# Nanobody variants against holo-[acyl-carrier-protein] synthase

The target was holo-[acyl-carrier-protein] synthase from a Syntrophobacteraceae bacterium.

Target sequence: MIRIFQGIDLVNVDKLQRVIARHSAFVEDIYTPRERKYCMAHSSPHRHLAGRFAVKEACLKALGQGISSSGIGRVLTDIEVLSKPHGPPELILHGWAAALGKRKHIVQRTVSISHSGDYAVAMVVLVGMDPFHVSSEGF

Starting nanobody, numbered sequentially along the chain: QVQLVESGGGLVQPGGRLRLSCAASGFTDYIVSMQWYRQSPGTERELVAAIIPFKGLTDYGDSVKGRFTISRDNAKTTVYLEMNSLKPEDTATYYCSAYASSKEYWGRGTQVTVSS

Modelled complex:
């Protein structure tokens, strides 16, 4: 049986910009080197950073309950957004986020980012396979 | 220096309530997340509740969902844990944790005992 886990998040771009301006470690704490390189290559990097922050929060909502005792403090760099020349961005899970996704039997991950006015919005959809289906097939 | 100080623990009867506080001081960078863990003797540390202060996104362990609420002081870096409908199995040392500057910080803990 297919299970759907989803999350949506809205991030105020100006609020994020103010936090980044006042806290030099924020970007390094939240974003991977690849995400930072991509965002900083644009004329309005804070807009792209806000979109990725929204993805990370939406992904946490989609993963939901069951966050392990060791995970939450570093979760945001474990949820990586990889841009592609064409098509929607790709969601990559690392570390404990990858482990959590595996425990929930996640087999597909999709993400969409949009901007309107002062906000970035992201939607994350994770598709899981029912444990009965996985265990009955083997291989 | 950087400090997390828990308070509000104590002895309470089953069905009672407590409010824990975690006061953060000495942080020069943004606190990315704050959380409550608990640990009983002979067990692994268990995540109880977490908050990402930027928008107040929260999460809870399954055993406390619906009974406990994590929240944050708008004006300060203080995090609270409201514990309702307490059970004997909630008996533990409760620790506050914070993530900032690529490092995880821990308080020394406060004891909660639920006993009839």
């Amino acid at each position: 049986m297919i299970r759907i886990f989803q999350g949506i998040d809205l991030v105020n771009v100006d609020k994020l910009q103010r936090v980044i301006a006042r806290h030099s470690a924020f970007v390094e704490d939240i974003y991977t080197p690849r995400e930072r390189k991509y965002c900083m290559a644009h004329s309005s990097p804070h807009r792209h950073l806000a979109g990725r922050f929204a993805v990370k929060e939406a992904c946490l909502k989609a993963l939901g309950q069951g966050i392990s005792s060791s995970g939450i403090g570093r979760v945001l760099t474990d949820i990586e957004v990889l841009s592609k020349p064409h098509g929607p961005p790709e969601l990559i899970l690392h570390g404990w986020a990858a482990a959590l996704g595996k425990r929930k039997h996640i087999v597909q991950r999709t993400v969409s980012i949009s901007h309107s006015g002062d906000y970035a919005v992201a939607m994350v959809v994770l598709v899981g396979m029912d444990p009965f289906h996985v265990s009955s097939e083997g291989f | 220096q950087v400090q997390l100080v828990e308070s509000g623990g104590g002895l309470v009867q089953p069905g009672g309530r407590l409010r824990l506080s975690c006061a953060a001081s000495g942080f020069t960078d943004y606190i990315v997340s704050m959380q409550w863990y608990r640990q009983s003797p002979g067990t692994e540390r268990e995540l109880v509740a977490a908050i990402i202060p930027f928008k107040g996104l929260t999460d809870y362990g399954d055993s406390v969902k619906g009974r406990f609420t994590i929240s944050r002081d708008n004006a300060k870096t203080t995090v609270y844990l409201e514990m309702n409908s307490l059970k004997p199995e909630d008996t533990a040392t409760y620790y506050c944790s914070a993530y900032a500057s690529s490092k995880e910080y821990w308080g020394r803990g406060t004891q909660v005992t639920v006993s009839s």

Every structure and binding effect described here was computed, and none was measured.

## p.Tyr30His

Predicted binding fell sharply with p.Tyr30His in the binder's CDR1. Tyr30 had rested against target Val19, His23 and Phe26, with a backbone hydrogen bond to His23. The variant had no reliable pose, but the smaller, more polar histidine ring probably suited this largely hydrophobic patch less well.

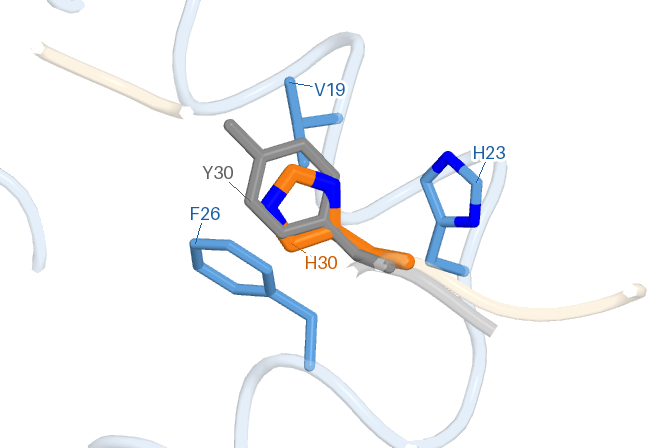
p.Tyr30His, with the old side chain in gray, the new one in orange, and target Val19, His23 and Phe26 in blue. In every panel, a dashed line is a polar contact in that particular model; only those that persist from model to model count as bonds in the text.

## p.Tyr30Phe

The p.Tyr30Phe variant was a poorer predicted binder than the start. Phenylalanine retained the ring that had met target Val19, His23 and Phe26, yet its placement was uncertain. This suggested a role for the tyrosine hydroxyl that the contacts did not explain.

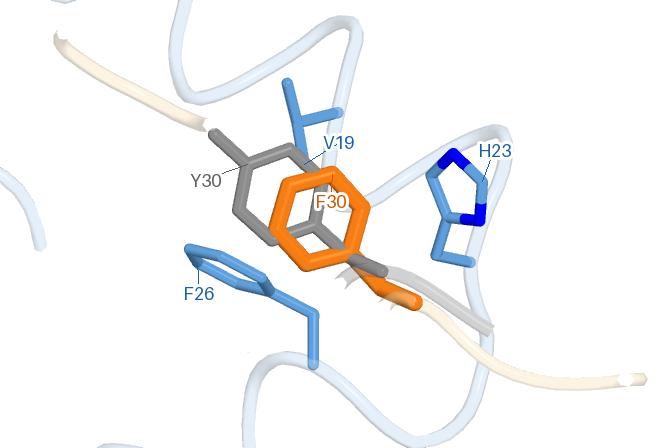
p.Tyr30Phe beside target Val19, His23 and Phe26.

## p.Tyr99Leu

In CDR3, p.Tyr99Leu weakened the modelled interaction. Tyrosine had lain against target Gly73 and Arg74, whereas leucine reached only Gly73. Elsewhere, binder Ile52 and Asp59 gained contacts with target Leu76 and Gln65, respectively, and binder Lys55 stopped packing against target Leu10. Losing an aromatic face beside the arginine may have outweighed the gains.

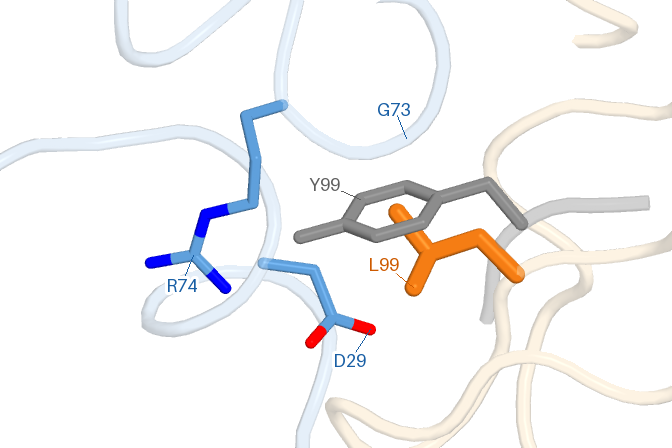
p.Tyr99Leu with target Asp29, Gly73 and Arg74.

## p.Tyr30Leu

By the model, p.Tyr30Leu made the nanobody less likely to bind. No dependable arrangement replaced tyrosine's contacts with target Val19, His23 and Phe26. Hydrophobicity alone appeared insufficient at this patch.

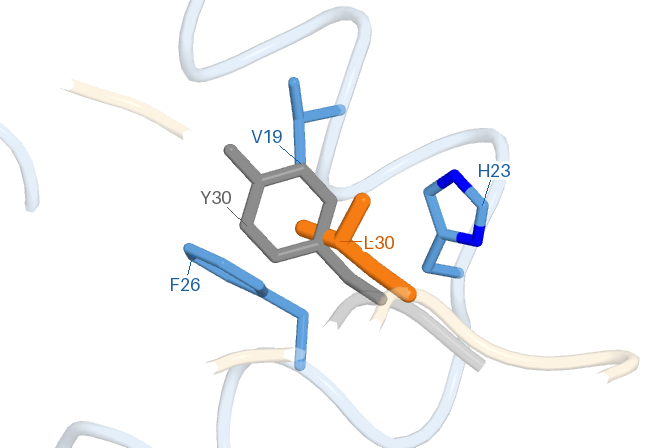
p.Tyr30Leu near target Val19, His23 and Phe26.

## p.Phe54Gln

The CDR2 substitution p.Phe54Gln greatly reduced predicted binding. Phe54 had nestled among target Val11, Lys15, Leu16, Val19 and Phe53, with a backbone hydrogen bond to Lys15. The variant could not be placed reliably, plausibly because a flexible polar amide was a poor replacement for a ring in such nonpolar surroundings.

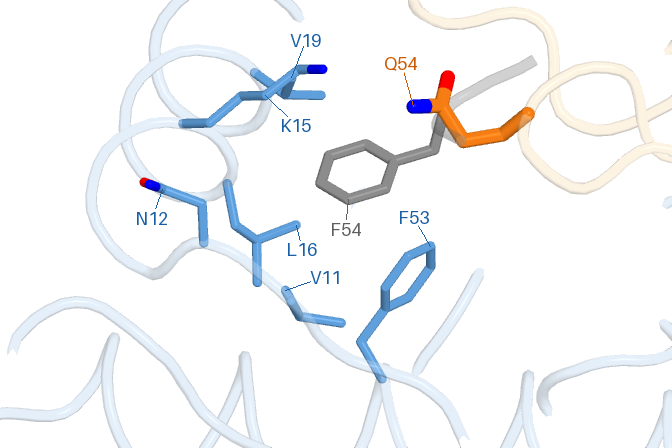
p.Phe54Gln among target Val11, Asn12, Lys15, Leu16, Val19 and Phe53.

## p.Tyr30Val

With p.Tyr30Val, the modelled interaction became much weaker. The new contacts were uncertain, but a short, beta-branched valine was unlikely to span target Val19, His23 and Phe26 as tyrosine had.

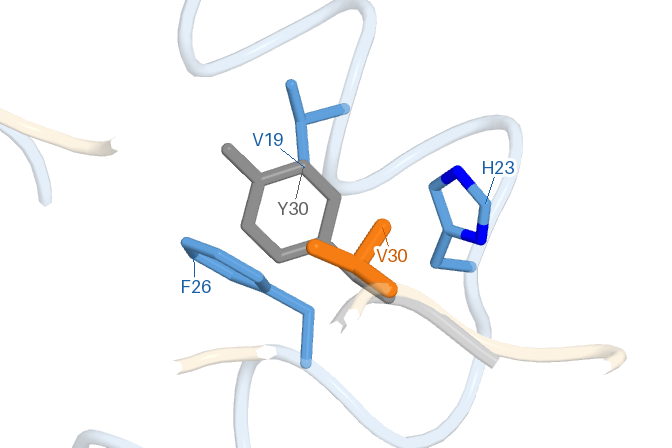
p.Tyr30Val laid onto the earlier design's pose, with target Val19, His23 and Phe26.

## p.Phe54Tyr

The substitution p.Phe54Tyr was expected to hurt binding, so the start remained the best design so far. It added only a hydroxyl to the ring seated by target Val11, Leu16, Val19 and Phe53, yet gave no trustworthy pose. Crowding or the cost of burying a polar group could have been responsible, and the latter also fitted the glutamine result.

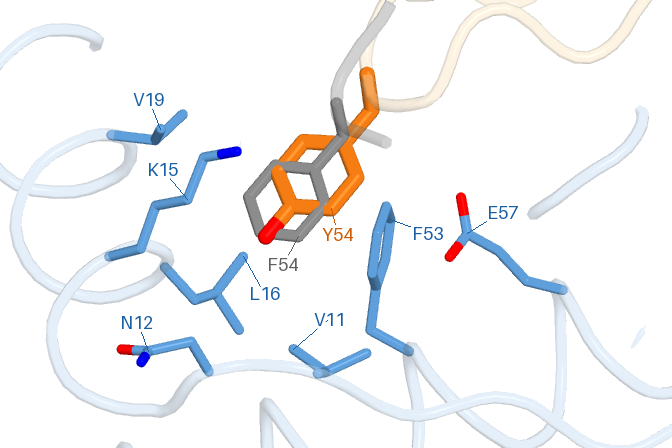
p.Phe54Tyr with target Val11, Asn12, Lys15, Leu16, Val19, Phe53 and Glu57.

## p.Ser33Leu

Predicted binding improved with p.Ser33Leu in CDR1, and the substitution was carried forward. Serine had grazed target Ile72 and Gly73, and leucine itself only brushed Gly73. The gains lay elsewhere: binder Ala50 met target Ile67, and binder Ile52 met target Ile67 and Leu76. The larger nonpolar side chain may have helped these neighbours settle against the target.

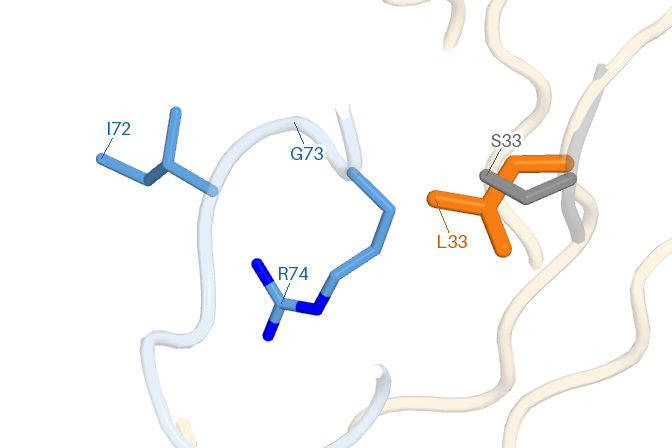
p.Ser33Leu beside target Ile72, Gly73 and Arg74.

## p.Val32Ile

Adding p.Val32Ile in CDR1 gave a poorer predicted binder than the Leu33 design. Both side chains touched target Phe26, Asp29 and Ile30, so the contacts did not explain the difference. The site may have had little room for another carbon.

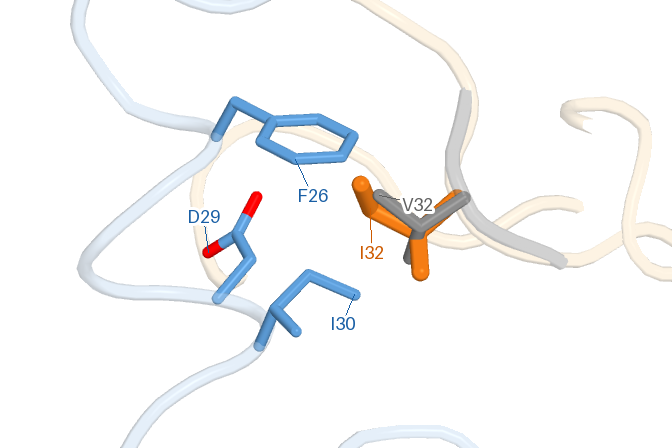
p.Val32Ile with target Phe26, Asp29 and Ile30.

## p.Thr58Ile

Predicted binding was essentially unchanged by p.Thr58Ile in CDR2, which was not retained. Threonine had only skimmed target Ile67, and isoleucine made no lasting contact, apparently leaving its extra hydrophobic surface unused.

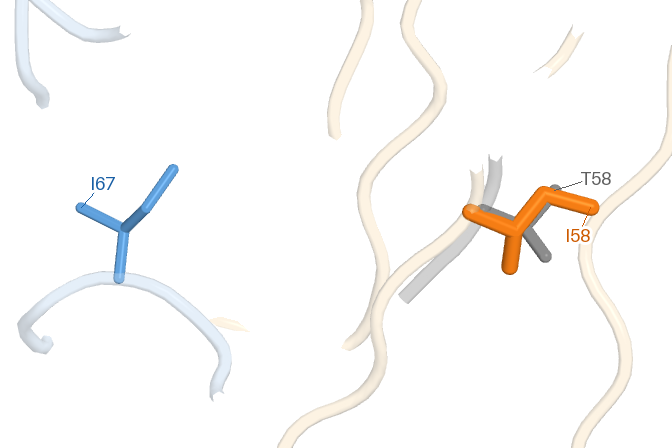
p.Thr58Ile near target Ile67.

## p.Tyr30Thr

The p.Tyr30Thr variant was far less likely to bind, by the model, than the best design so far. Its pose was unresolved. Threonine offered a hydroxyl but, like valine, presumably lacked the reach and broad face needed to cover target Val19, His23 and Phe26.

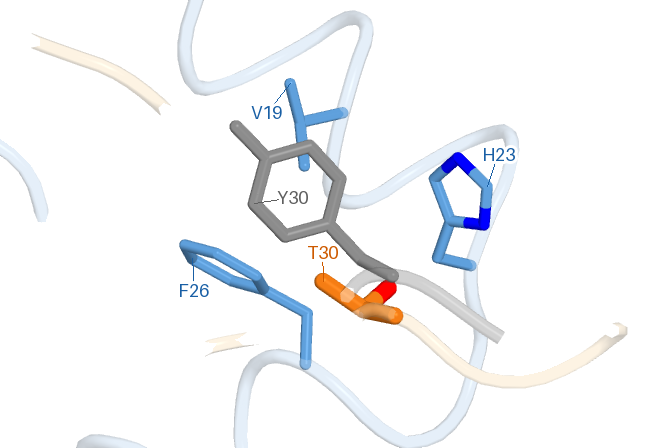
p.Tyr30Thr overlaid on the earlier design's pose, with target Val19, His23 and Phe26.

## p.Lys55Ser

The modelled interaction grew stronger with p.Lys55Ser in CDR2, which joined Leu33 in the best design so far. Lysine had formed a salt bridge with target Asp9 and a hydrogen bond to the backbone of target Leu10, but had also sat near the positive charge of target Lys61. Serine instead hydrogen-bonded to target Glu57. That bond and the relief of repulsion seemed to outweigh the lost interactions.

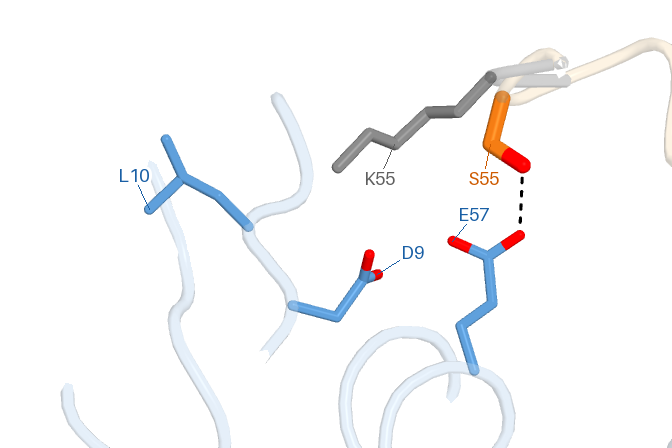
p.Lys55Ser with target Asp9, Leu10 and Glu57.

## p.Asp59Val

Also in CDR2, p.Asp59Val produced a better predicted binder and was kept alongside Leu33 and Ser55. Aspartate had leaned on target Gln65, whereas valine lay against target Ile67. Binder Gln35 gained a hydrogen bond to the backbone of target Ile72, and framework residues Tyr37 and Leu47 met target Gly71. Replacing a charge with a nonpolar group probably let this target loop fit more closely against the nanobody.

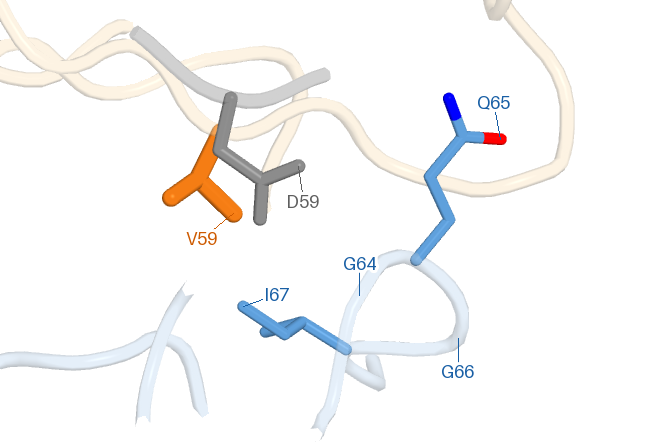
p.Asp59Val alongside target Gly64, Gln65, Gly66 and Ile67.

## p.Leu57Ser

Predicted binding was reduced by p.Leu57Ser in CDR2, so leucine stayed. It had packed against target Glu57, Leu60 and Lys61, while serine made only a hydrogen bond to Glu57. The bond from binder Gln35 to target Ile72 also disappeared, as did the contact between binder Tyr37 and target Gly71. Here a new hydrogen bond apparently could not repay the lost packing.

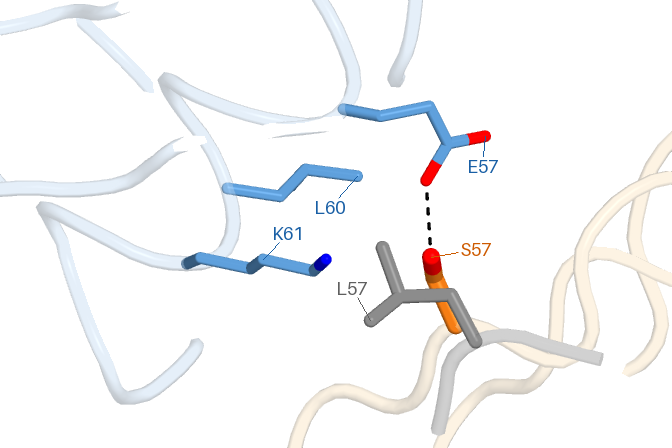
p.Leu57Ser beside target Glu57, Leu60 and Lys61.

## p.Ile52Lys

The CDR2 substitution p.Ile52Lys was expected to hurt binding severely and was dropped. Isoleucine had made a hydrophobic contact with target Leu76, and the lysine variant had no convincing pose. Burying a charge at this nonpolar spot was a likely cause.

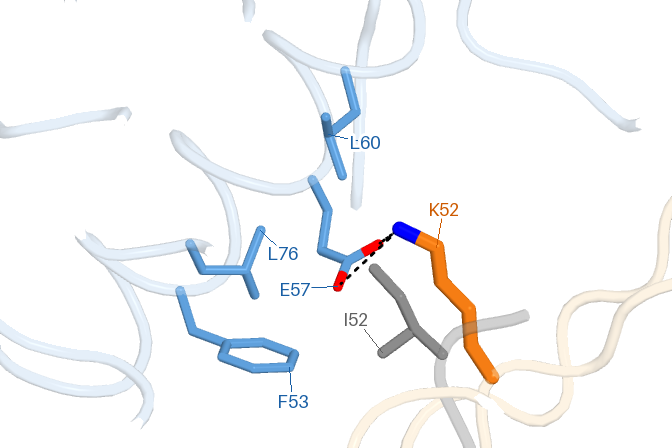
p.Ile52Lys with target Phe53, Glu57, Leu60 and Leu76.

## p.Ala100Ser

In CDR3, p.Ala100Ser left the modelled interaction about the same and was not carried forward. Alanine and serine each made only glancing contact with target Asp29, so the hydroxyl seemed to add little.

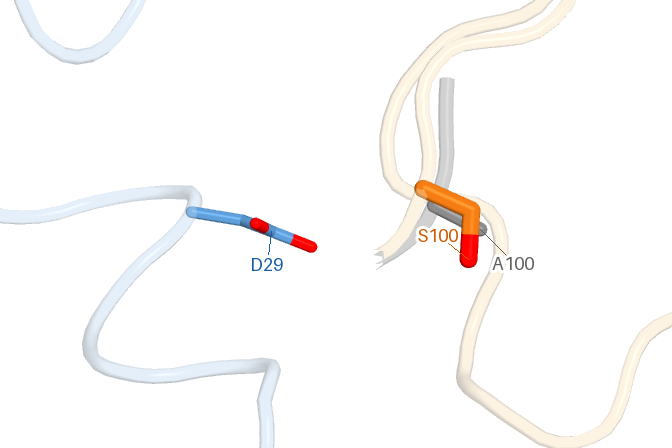
p.Ala100Ser near target Asp29.

## p.Ser33Leu, p.Lys55Ser and p.Asp59Val together

The best design overall carried these three substitutions and was a far better predicted binder than the start.

Final sequence: QVQLVESGGGLVQPGGRLRLSCAASGFTDYIVLMQWYRQSPGTERELVAAIIPFSGLTVYGDSVKGRFTISRDNAKTTVYLEMNSLKPEDTATYYCSAYASSKEYWGRGTQVTVSS

In its well-defined modelled interface, binder Leu33 now rested against target Ile72, Gly73 and Val75. The framework also contributed hydrogen bonds, from Asp62 to the backbone of target Gly66 and from Lys65 to target Gln65.

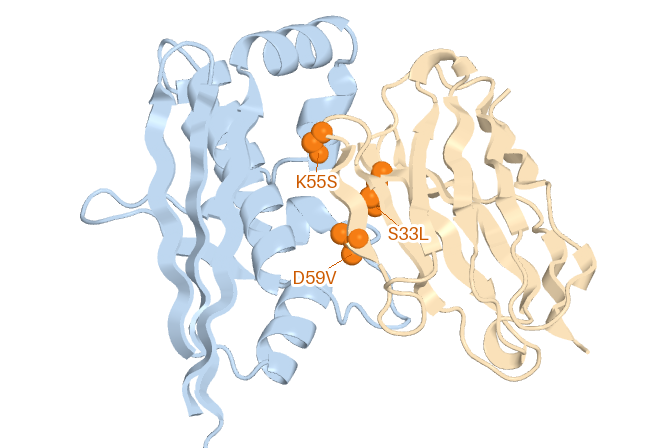
The whole final complex, with the target in pale blue, the binder in pale orange, and side chains that differ from the start as orange spheres.

## What the predictions favored for this target

The predictions favored two aromatic anchors on the binder: Tyr30 against target Val19, His23 and Phe26, and Phe54 in the hydrophobic site around target Leu16 and Phe53. Even exchanging tyrosine and phenylalanine reduced predicted binding at either position. Tyrosine was also preferred to leucine at binder position 99, beside target Arg74.

Around these rings, the model favored aliphatic side chains: Leu33, Ile52 and Val59 along the target stretch from Ile67 to Leu76, Leu57 against the helix bearing target Leu60, and Val32 by target Phe26 and Ile30. Near target Glu57 and Lys61, it preferred a small, neutral hydrogen-bonding residue at binder position 55. The substitutions tried at binder positions 58 and 100 made little difference.

On the binder, the predictions argued against smaller side chains at 30, polar groups at 54, extra bulk at 32, trading packing for a hydrogen bond at 57, lysine at 52 or 55, and aspartate at 59.